The starting design is an antibody Fv that sits against strands, loops and a short helical stretch of 8-oxo-dGTP diphosphatase from Prolixibacteraceae. All structures and outcomes here come from computation, not from measurement.

Target sequence: MIQVTCAIIIHQGKILVAQNNESSDHPFQWEFPGGKIKSGETEEACIVREIAEELNLTVKVVEALTPVEHNYKIKAIRLIPFVCELISGKIKLNDHNAVKWVTIDELDELDLAGADKVLMQLAENRDRLKKYAGKKMH

Starting design: VH: QVQLVQSGAEVKKPGSSVKVSCKASGGSISDYYFSWVRQAPGQGLEWMGGIDPGVEYENYAQKFQGRVTITADESTSTAYMELSSLRSEDTAVYYCARSDPGPWLDDEDVIWGQGTMVTVSS VL: DIQMTQSPSTLSASVGDRVTITCRASQSVGKFLAWYQQKPGKAPKLLIYKASSLASGVPSRFSGSGSGTEFTLTISSLQPDDFATYYCQQGYQIPYTFGGGTKVEIK

The predicted pose of the binder on its target:
């Protein structure tokens, strides 16, 4: 079982998703950005590092959501989601084709990677996420 | 109400550049996405690119990659589009539009500038 | 690039008619689709966002439907003010392409 973190980055009541490139395991599908936990690394340190590496953004973890398990054809993963606040940075895409800011409802209209889709089908995750997304803040 | 006011019409020679400005009257631009869309005479609308100034993320239609540069100046609340190596087929009205960040098509309040005519002729 | 194909390119109708304009995407765009109205010499005006949501201040005779690859803009009872060209635009992935436009002419 592979342990993977992901970030649900909130800005102005919207959620950041990233589109995988052609050489990804999930080509052209959309995902919450993140990655595998390194040896000796906490889950929260992992996601902060992964977002800096993949997007050049600094984020702060606000809340952990409920992890999900998903079986792909040749591997099983446990996806560990963190709600994150955008602190600073200028987006630079290193491994993704594009990013998009979406509402919770718009997630249902994207071709999400399998684990990310399962994550958002869990009612407790959607309910907890609603307090951060779905309308403009401030 | 917020308005987008664009710079005036321009006549340019082939091979030169044009820089069109788009000033937002309502203050900060860092919470919004700005698109640039052009329309050649008698033709349809063509998306060129856009910018999210808050995270300095710009994206471009591949057709314009290498010729278009989109920027924003927070201090003047102004977005810019510069198109280089102009050709006669670049003759068009150039519009800016403001929406929420991300898929701007989810915002019921999209605001357009008045348009800027750019004529490229020898 | 996602190609957006509108039909018809030109449409003639009388005041009071029901008018239907279609937009087809070359691949699924989910509900990331907008409809715009443009009058001669003016900037476009947003009518519909997210395929079916009516923009602020737009009369209720305008409606949008569809998802994926097929979308429809309907004017339930055409008014003189509705003489214009209509464009769809997908917002699923860059470049955010427009359809070719539909010119609605009042008989």
């Amino acid at each position: 079982m592979i342990q993977v973190t992901c970030a649900i980055i909130i800005h102005q009541g919207k959620i950041l998703v990233a589109q995988n490139n052609e050489s990804s395991d999930h080509p052209f599908q959309w995902e919450f950005p993140g990655g595998k936990i390194k040896s000796g690394e906490t889950e929260e340190a992992c996601i902060v590092r992964e977002i800096a590496e993949e997007l050049n953004l600094t984020v702060k973890v606000v809340e952990a959501l409920t992890p999900v398990e998903h079986n792909y054809k040749i591997k099983a993963i446990r996806l560990i989601p963190f709600v994150c606040e955008l602190i600073s940075g200028k987006i630079k895409l290193n491994d993704h084709n594009a990013v998009k800011w979406v509402t919770i409802d718009e997630l249902d209209e994207l071709d999400l990677a399998g684990a990310d889709k399962v994550l958002m089908q869990l009612a407790e995750n959607r309910d907890r996420l609603k307090k951060y997304a779905g309308k403009k803040m401030h | 109400q917020v308005q987008l006011v664009q710079s005036g019409a321009e006549v340019k020679k082939p091979g030169s550049s044009v820089k069109v400005s788009c000033k937002a009257s309502g203050g900060s631009i860092s919470d919004y996405y700005f698109s640039w869309v052009r329309q050649a005479p008698g033709q349809g609308l063509e998306w060129m690119g856009g910018i999210d100034p808050g995270v300095e993320y710009e994206n471009y239609a591949q057709k314009f990659q290498g010729r278009v540069t989109i920027t924003a100046d927070e201090s003047t609340s102004t977005a810019y589009m510069e198109l280089s190596s102009l050709r006669s087929e670049d003759t068009a009205v150039y519009y800016c539009a403001r929406s929420d960040p991300g898929p701007w098509l989810d915002d019921e309040d999209v605001i357009w500038g008045q348009g800027t005519m750019v004529t490229v002729s020898s | 690039d996602i190609q957006m194909t509108q039909s018809p390119s030109t449409l003639s109708a009388s005041v009071g008619d029901r008018v239907t304009i279609t937009c087809r995407a070359s691949q699924s765009v989910g509900k990331f689709l907008a409809w715009y109205q443009q009058k001669p010499g003016k900037a476009p005006k947003l009518l519909i966002y997210k395929a079916s949501s009516l923009a602020s201040g737009v009369p209720s005779r305008f409606s949008g439907s569809g998802s994926g690859t097929e979308f429809t803009l309907t004017i339930s009872s055409l008014q003189p003010d509705d003489f214009a060209t209509y464009y769809c635009q997908q917002g699923y992935q860059i470049p955010y392409t427009f359809g070719g436009g539909t010119k609605v002419e009042i008989k």

Binder residues carry H: (heavy chain) or L: (light chain), and target residues have no prefix. Numbering is sequential along each chain rather than by an antibody scheme.

In CDR-H2, H:Tyr57 lies against Ile91, Leu93 and Val99, H:Val55 pairs backbones with Ile91, and H:Glu56 forms a salt bridge with Lys90. CDR-H3 brings aspartates to Lys14 and Lys136. L:Phe32 rests among Lys100, Val102, Glu106, Glu109 and Leu110, while CDR-L3 hydrogen-bonds to Gln19, Lys100 and Asp111.

Step 1 makes H:Pro103→Ile in CDR-H3, and predicted affinity is higher. Both residues only graze Lys100, and H:Pro101 loses its packing against Trp101, so the contacts do not explain the gain. This design becomes the incumbent, the best so far and the base for the next step.

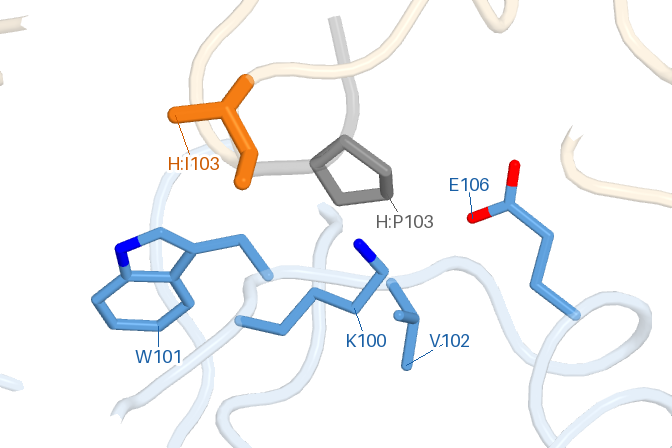
H:Pro103→Ile near Lys100 and Trp101, with the old side chain gray, the new one orange and target residues blue. Only one of the repeated predictions is pictured each time, with dashes for its possible hydrogen bonds; some don't hold up in repeat predictions, and the text doesn't count them.

Step 2, H:Pro101→Leu in the same loop, gives higher predicted affinity and is kept. Proline's backbone hydrogen bond to Lys14 gives way to leucine packing against Gln12 and Trp101. Covering the indole with a nonpolar side chain plausibly outweighs losing that bond and another from the L:Tyr92 backbone to Lys100.

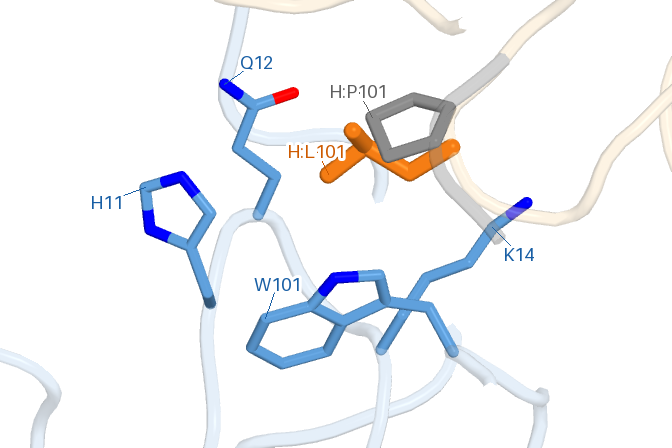
H:Pro101→Leu with target residues Gln12, Lys14 and Trp101.

Step 3 combines H:Gly102→Trp, H:Asp106→Thr and L:Gly91→Glu. Predicted affinity is lower, and the incumbent stays. The tryptophan spreads over His11, Gln12, Lys14 and Trp101, and L:Glu91 keeps the backbone bond to Lys100. However, the salt bridges from H:Asp106 to Lys14 and H:Asp100 to Lys136 disappear. Added packing may not repay lost charge pairing, though no change is isolated.

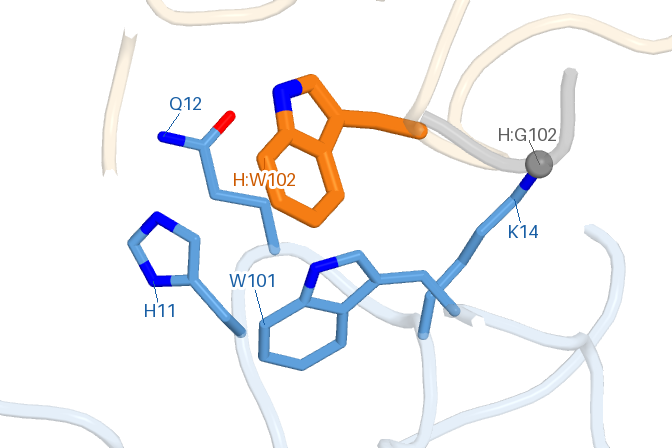
H:Gly102→Trp beside His11, Gln12, Lys14 and Trp101, with the old binder overlaid on the new pose.

With H:Leu101→Asp in step 4, predicted affinity is much lower, so leucine stays. Aspartate gives up the packing on Gln12 and Trp101, and probably suits the aromatic surface poorly because a carboxylate prefers water. H:Asp52 also loses a hydrogen bond to Trp101, and L:Ile94 comes off Ala98.

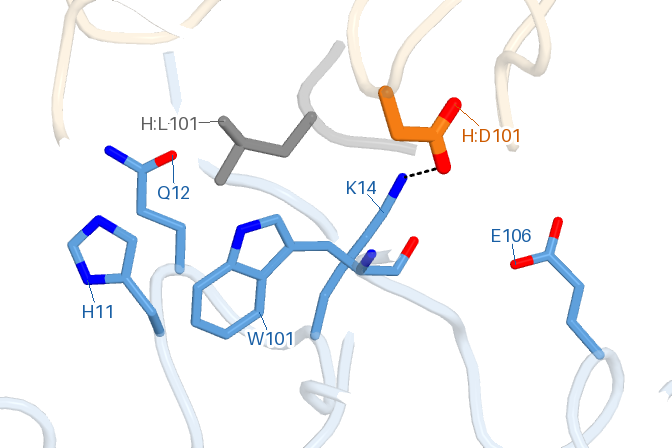
H:Leu101→Asp with target residues Gln12, Lys14 and Trp101.

Step 5 tries L:Tyr92→Lys in CDR-L3; predicted affinity is far lower, and the change is dropped. Tyrosine lies against Trp30 and Leu110 and hydrogen-bonds to the Asp111 backbone, whereas lysine merely brushes the like-charged Lys100. Other light-chain contacts with Val102, Gln19 and Ala98 also go, suggesting that the ring steadies this side of the interface.

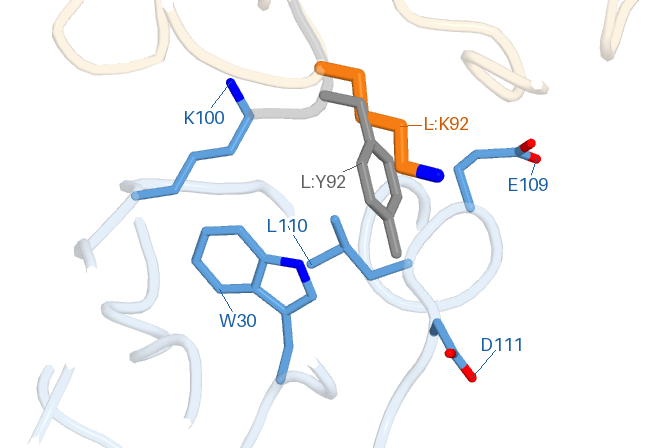
L:Tyr92→Lys among Trp30, Lys100, Leu110 and Asp111.

Step 6 brings together H:Asp52→Glu, H:Leu105→Ser and L:Leu33→Phe. Predicted affinity is higher, and all three enter the incumbent. The longer acid in CDR-H2 keeps the hydrogen bond to Trp101. In CDR-H3, serine settles against Lys14 where leucine hardly reached Glu106, perhaps because a small polar residue suits these charged surroundings. Neither residue at L:33 has a lasting target contact. The gain cannot be assigned to any one change.

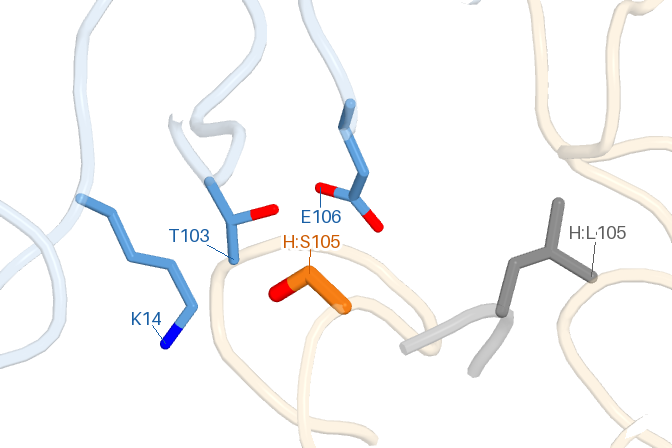
H:Leu105→Ser near Lys14, Thr103 and Glu106, with the old binder overlaid on the new pose.

Step 7, L:Phe32→Tyr in CDR-L1, yields much lower predicted affinity and is set aside. Tyrosine gains a hydrogen bond to the Glu106 backbone but stops packing against Val102 and Glu106. H:Asp106 loses its bridge to Lys14 and sits near the like-charged Glu106, while L:Tyr92 leaves Trp30. Making room for the hydroxyl appears to disturb both chains.

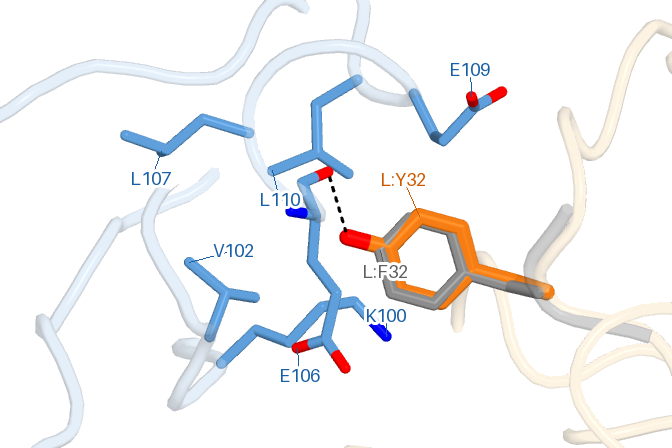
L:Phe32→Tyr among Lys100, Val102, Glu106, Glu109 and Leu110.

Step 8 makes H:Tyr57→Ser, H:Ser105→Ile and L:Tyr96→Arg. Predicted affinity is far lower, and none is kept. In the incumbent, H:Tyr57 covers Ile91, Leu93 and Val99, H:Ser105 meets Lys14, and L:Tyr96 grazes Lys100. The variant cannot be placed reliably on the target, so uncovering the hydrophobic patch is only a possible cause.

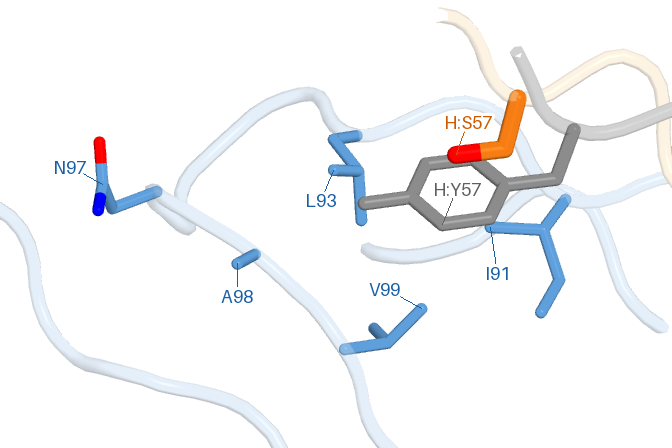
H:Tyr57→Ser with target residues Ile91, Leu93 and Val99.

After L:Gly30→His in step 9, predicted affinity is lower, and glycine remains. Histidine leans on Glu109, which glycine scarcely reaches, but L:Lys31 loses its backbone hydrogen bond to that residue. CDR-L3 packing on Trp30 and Ala98 also goes. A side chain here may push CDR-L1 out of position.

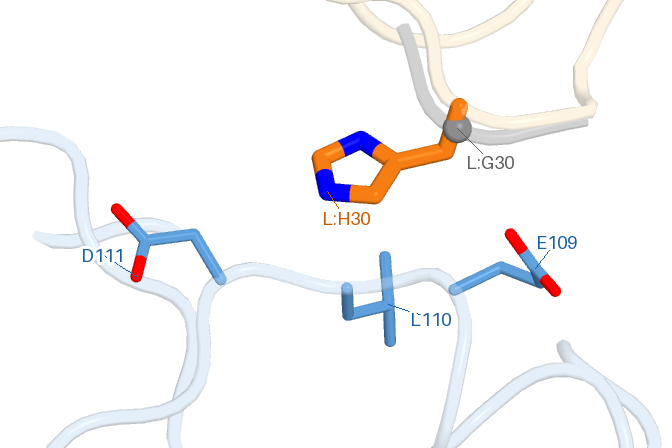
L:Gly30→His beside Glu109, Leu110 and Asp111.

Step 10 combines H:Tyr57→Leu, H:Gly102→Asp and H:Ser105→Asn, for lower predicted affinity and no new incumbent. Leucine still meets Ile91 and Leu93 but loses both packing and hydrogen bonding at Val99. H:Asp102 contacts Lys14 and Trp101 yet lies near Glu106, a possible repulsion. H:Asn105 lacks serine's contact with Lys14, and the H:Asp106 bridge to that lysine breaks. Any of these could contribute.

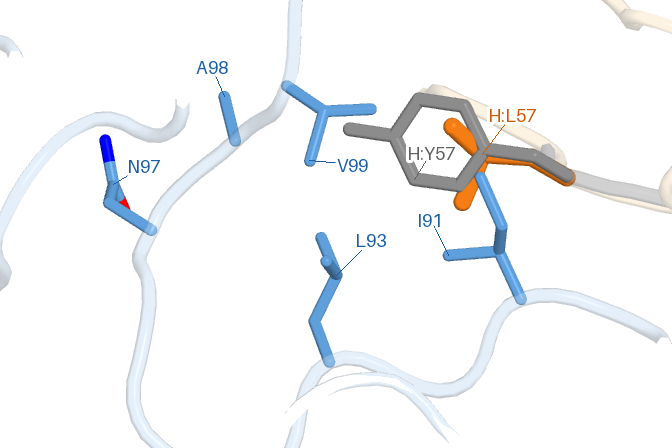
H:Tyr57→Leu with target residues Ile91, Leu93 and Val99.

Step 11 makes H:Tyr57→Lys alone, and predicted affinity is much lower. Lysine retains only Leu93, giving up Ile91, Val99 and the bond to the Val99 backbone, while CDR-L3 slips off Trp30 and Ala98. A flexible, charged chain seems a poor substitute for a broad ring on this nonpolar patch. Tyrosine stays.

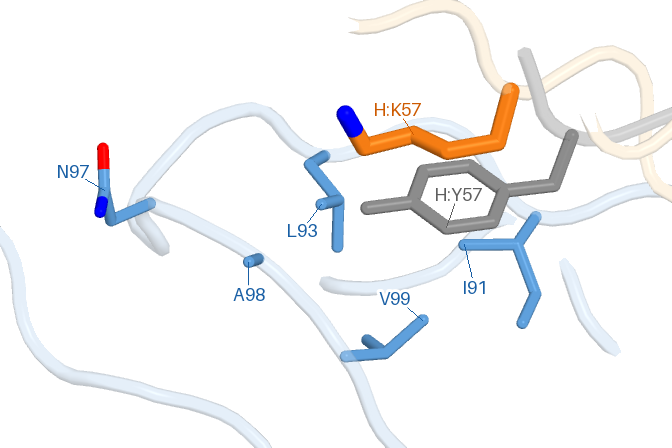
H:Tyr57→Lys with target residues Ile91, Leu93 and Val99.

Step 12 joins two reversions, H:Glu52→Asp and H:Leu101→Pro, with H:Asp109→Asn. Predicted affinity is lower, so the incumbent stands. The shorter acid loses its hydrogen bond to Trp101, although proline still rests on that ring. H:109 has no stable target contact either way, and H:Asp106 parts from Lys14. The result agrees with leucine's advantage in step 2 but does not separate the three changes.

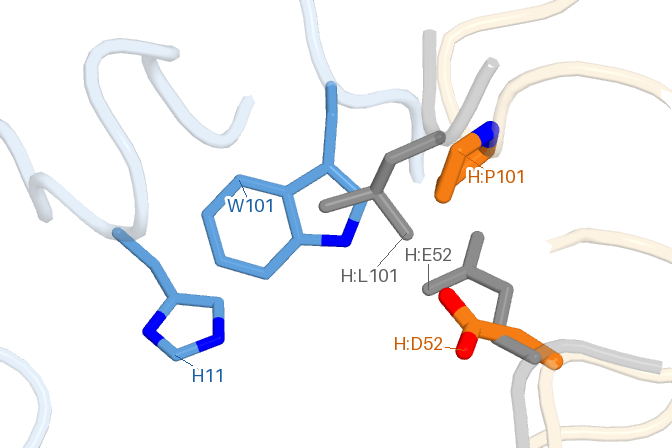
H:Leu101→Pro and H:Glu52→Asp near His11 and Trp101.

For step 13, L:Gly30→Arg, predicted affinity is far lower, and the change is discarded. Arginine lies against Glu109 without forming a salt bridge. As with histidine, the L:Lys31 backbone bond and the L:Tyr92 packing on Trp30 vanish, and here the H:Asp106 bridge to Lys14 goes too. Both results suggest that bulk is unwelcome, even with a complementary charge.

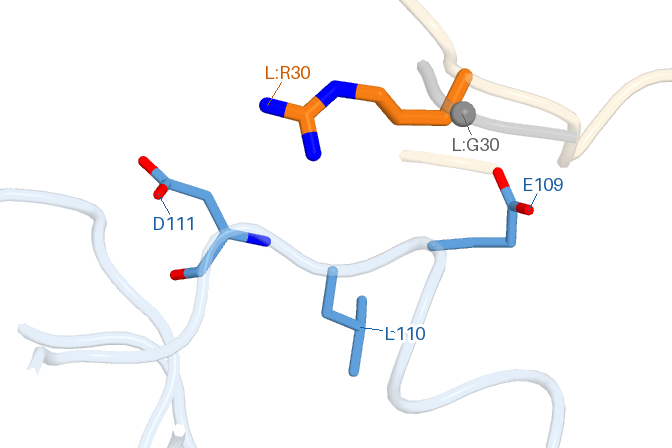
L:Gly30→Arg beside Glu109, Leu110 and Asp111.

Step 14 tries H:Glu52→Ile, H:Asp100→Glu and L:Phe32→Tyr. Predicted affinity is much lower, and the incumbent holds. The original residues respectively hydrogen-bond to Trp101, pair with Lys14 and fill the site around Val102, but the new pose is too uncertain for comparison. The tyrosine is costly alone in step 7, and the other two effects are unknown.

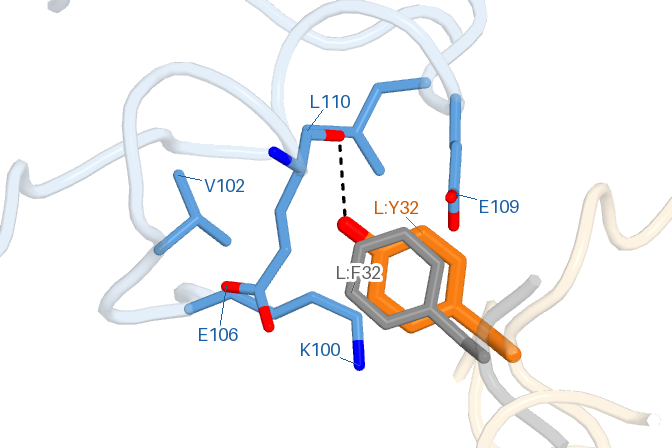
L:Phe32→Tyr with target residues Lys100, Val102, Glu106, Glu109 and Leu110.

The best design overall is the incumbent from step 6, carrying H:Asp52→Glu, H:Pro101→Leu, H:Pro103→Ile, H:Leu105→Ser and L:Leu33→Phe. Its predicted affinity is much higher than the starting design's, and its interface is modelled with confidence.

Final design: VH: QVQLVQSGAEVKKPGSSVKVSCKASGGSISDYYFSWVRQAPGQGLEWMGGIEPGVEYENYAQKFQGRVTITADESTSTAYMELSSLRSEDTAVYYCARSDLGIWSDDEDVIWGQGTMVTVSS VL: DIQMTQSPSTLSASVGDRVTITCRASQSVGKFFAWYQQKPGKAPKLLIYKASSLASGVPSRFSGSGSGTEFTLTISSLQPDDFATYYCQQGYQIPYTFGGGTKVEIK

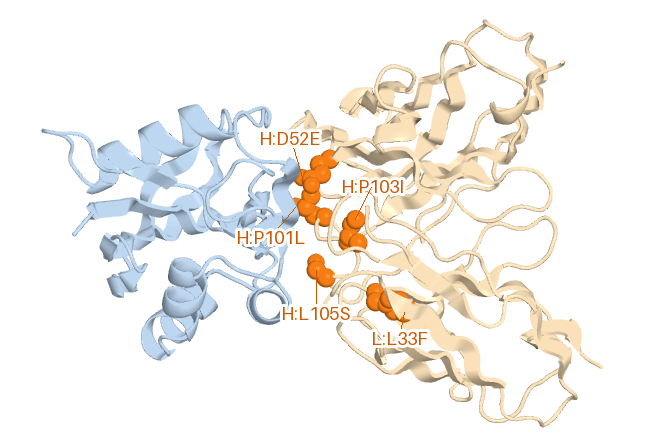
The whole final complex, with the target pale blue, the binder pale orange and side chains that differ from the start as orange spheres.

Against this target, the predictions favor three aromatic anchors: H:Tyr57 on Ile91, Leu93 and Val99, L:Phe32 in the site around Val102, and L:Tyr92 against Trp30 and Leu110. They also favor nonpolar leucine at H:101 over Trp101, isoleucine over proline at H:103, and glycine at L:30. Acids complement the target's lysines, with H:Glu56 at Lys90, H:Asp100 at Lys14, and H:Asp106 at both Lys14 and Lys136. H:Glu52, H:Ser105 and L:Phe33 are supported only as a group. The predictions disfavor lysine in place of the anchoring tyrosines, an acid at H:101, a hydroxyl on the L:32 ring and bulk at L:30. A new local contact is often a poor trade when established contacts elsewhere break.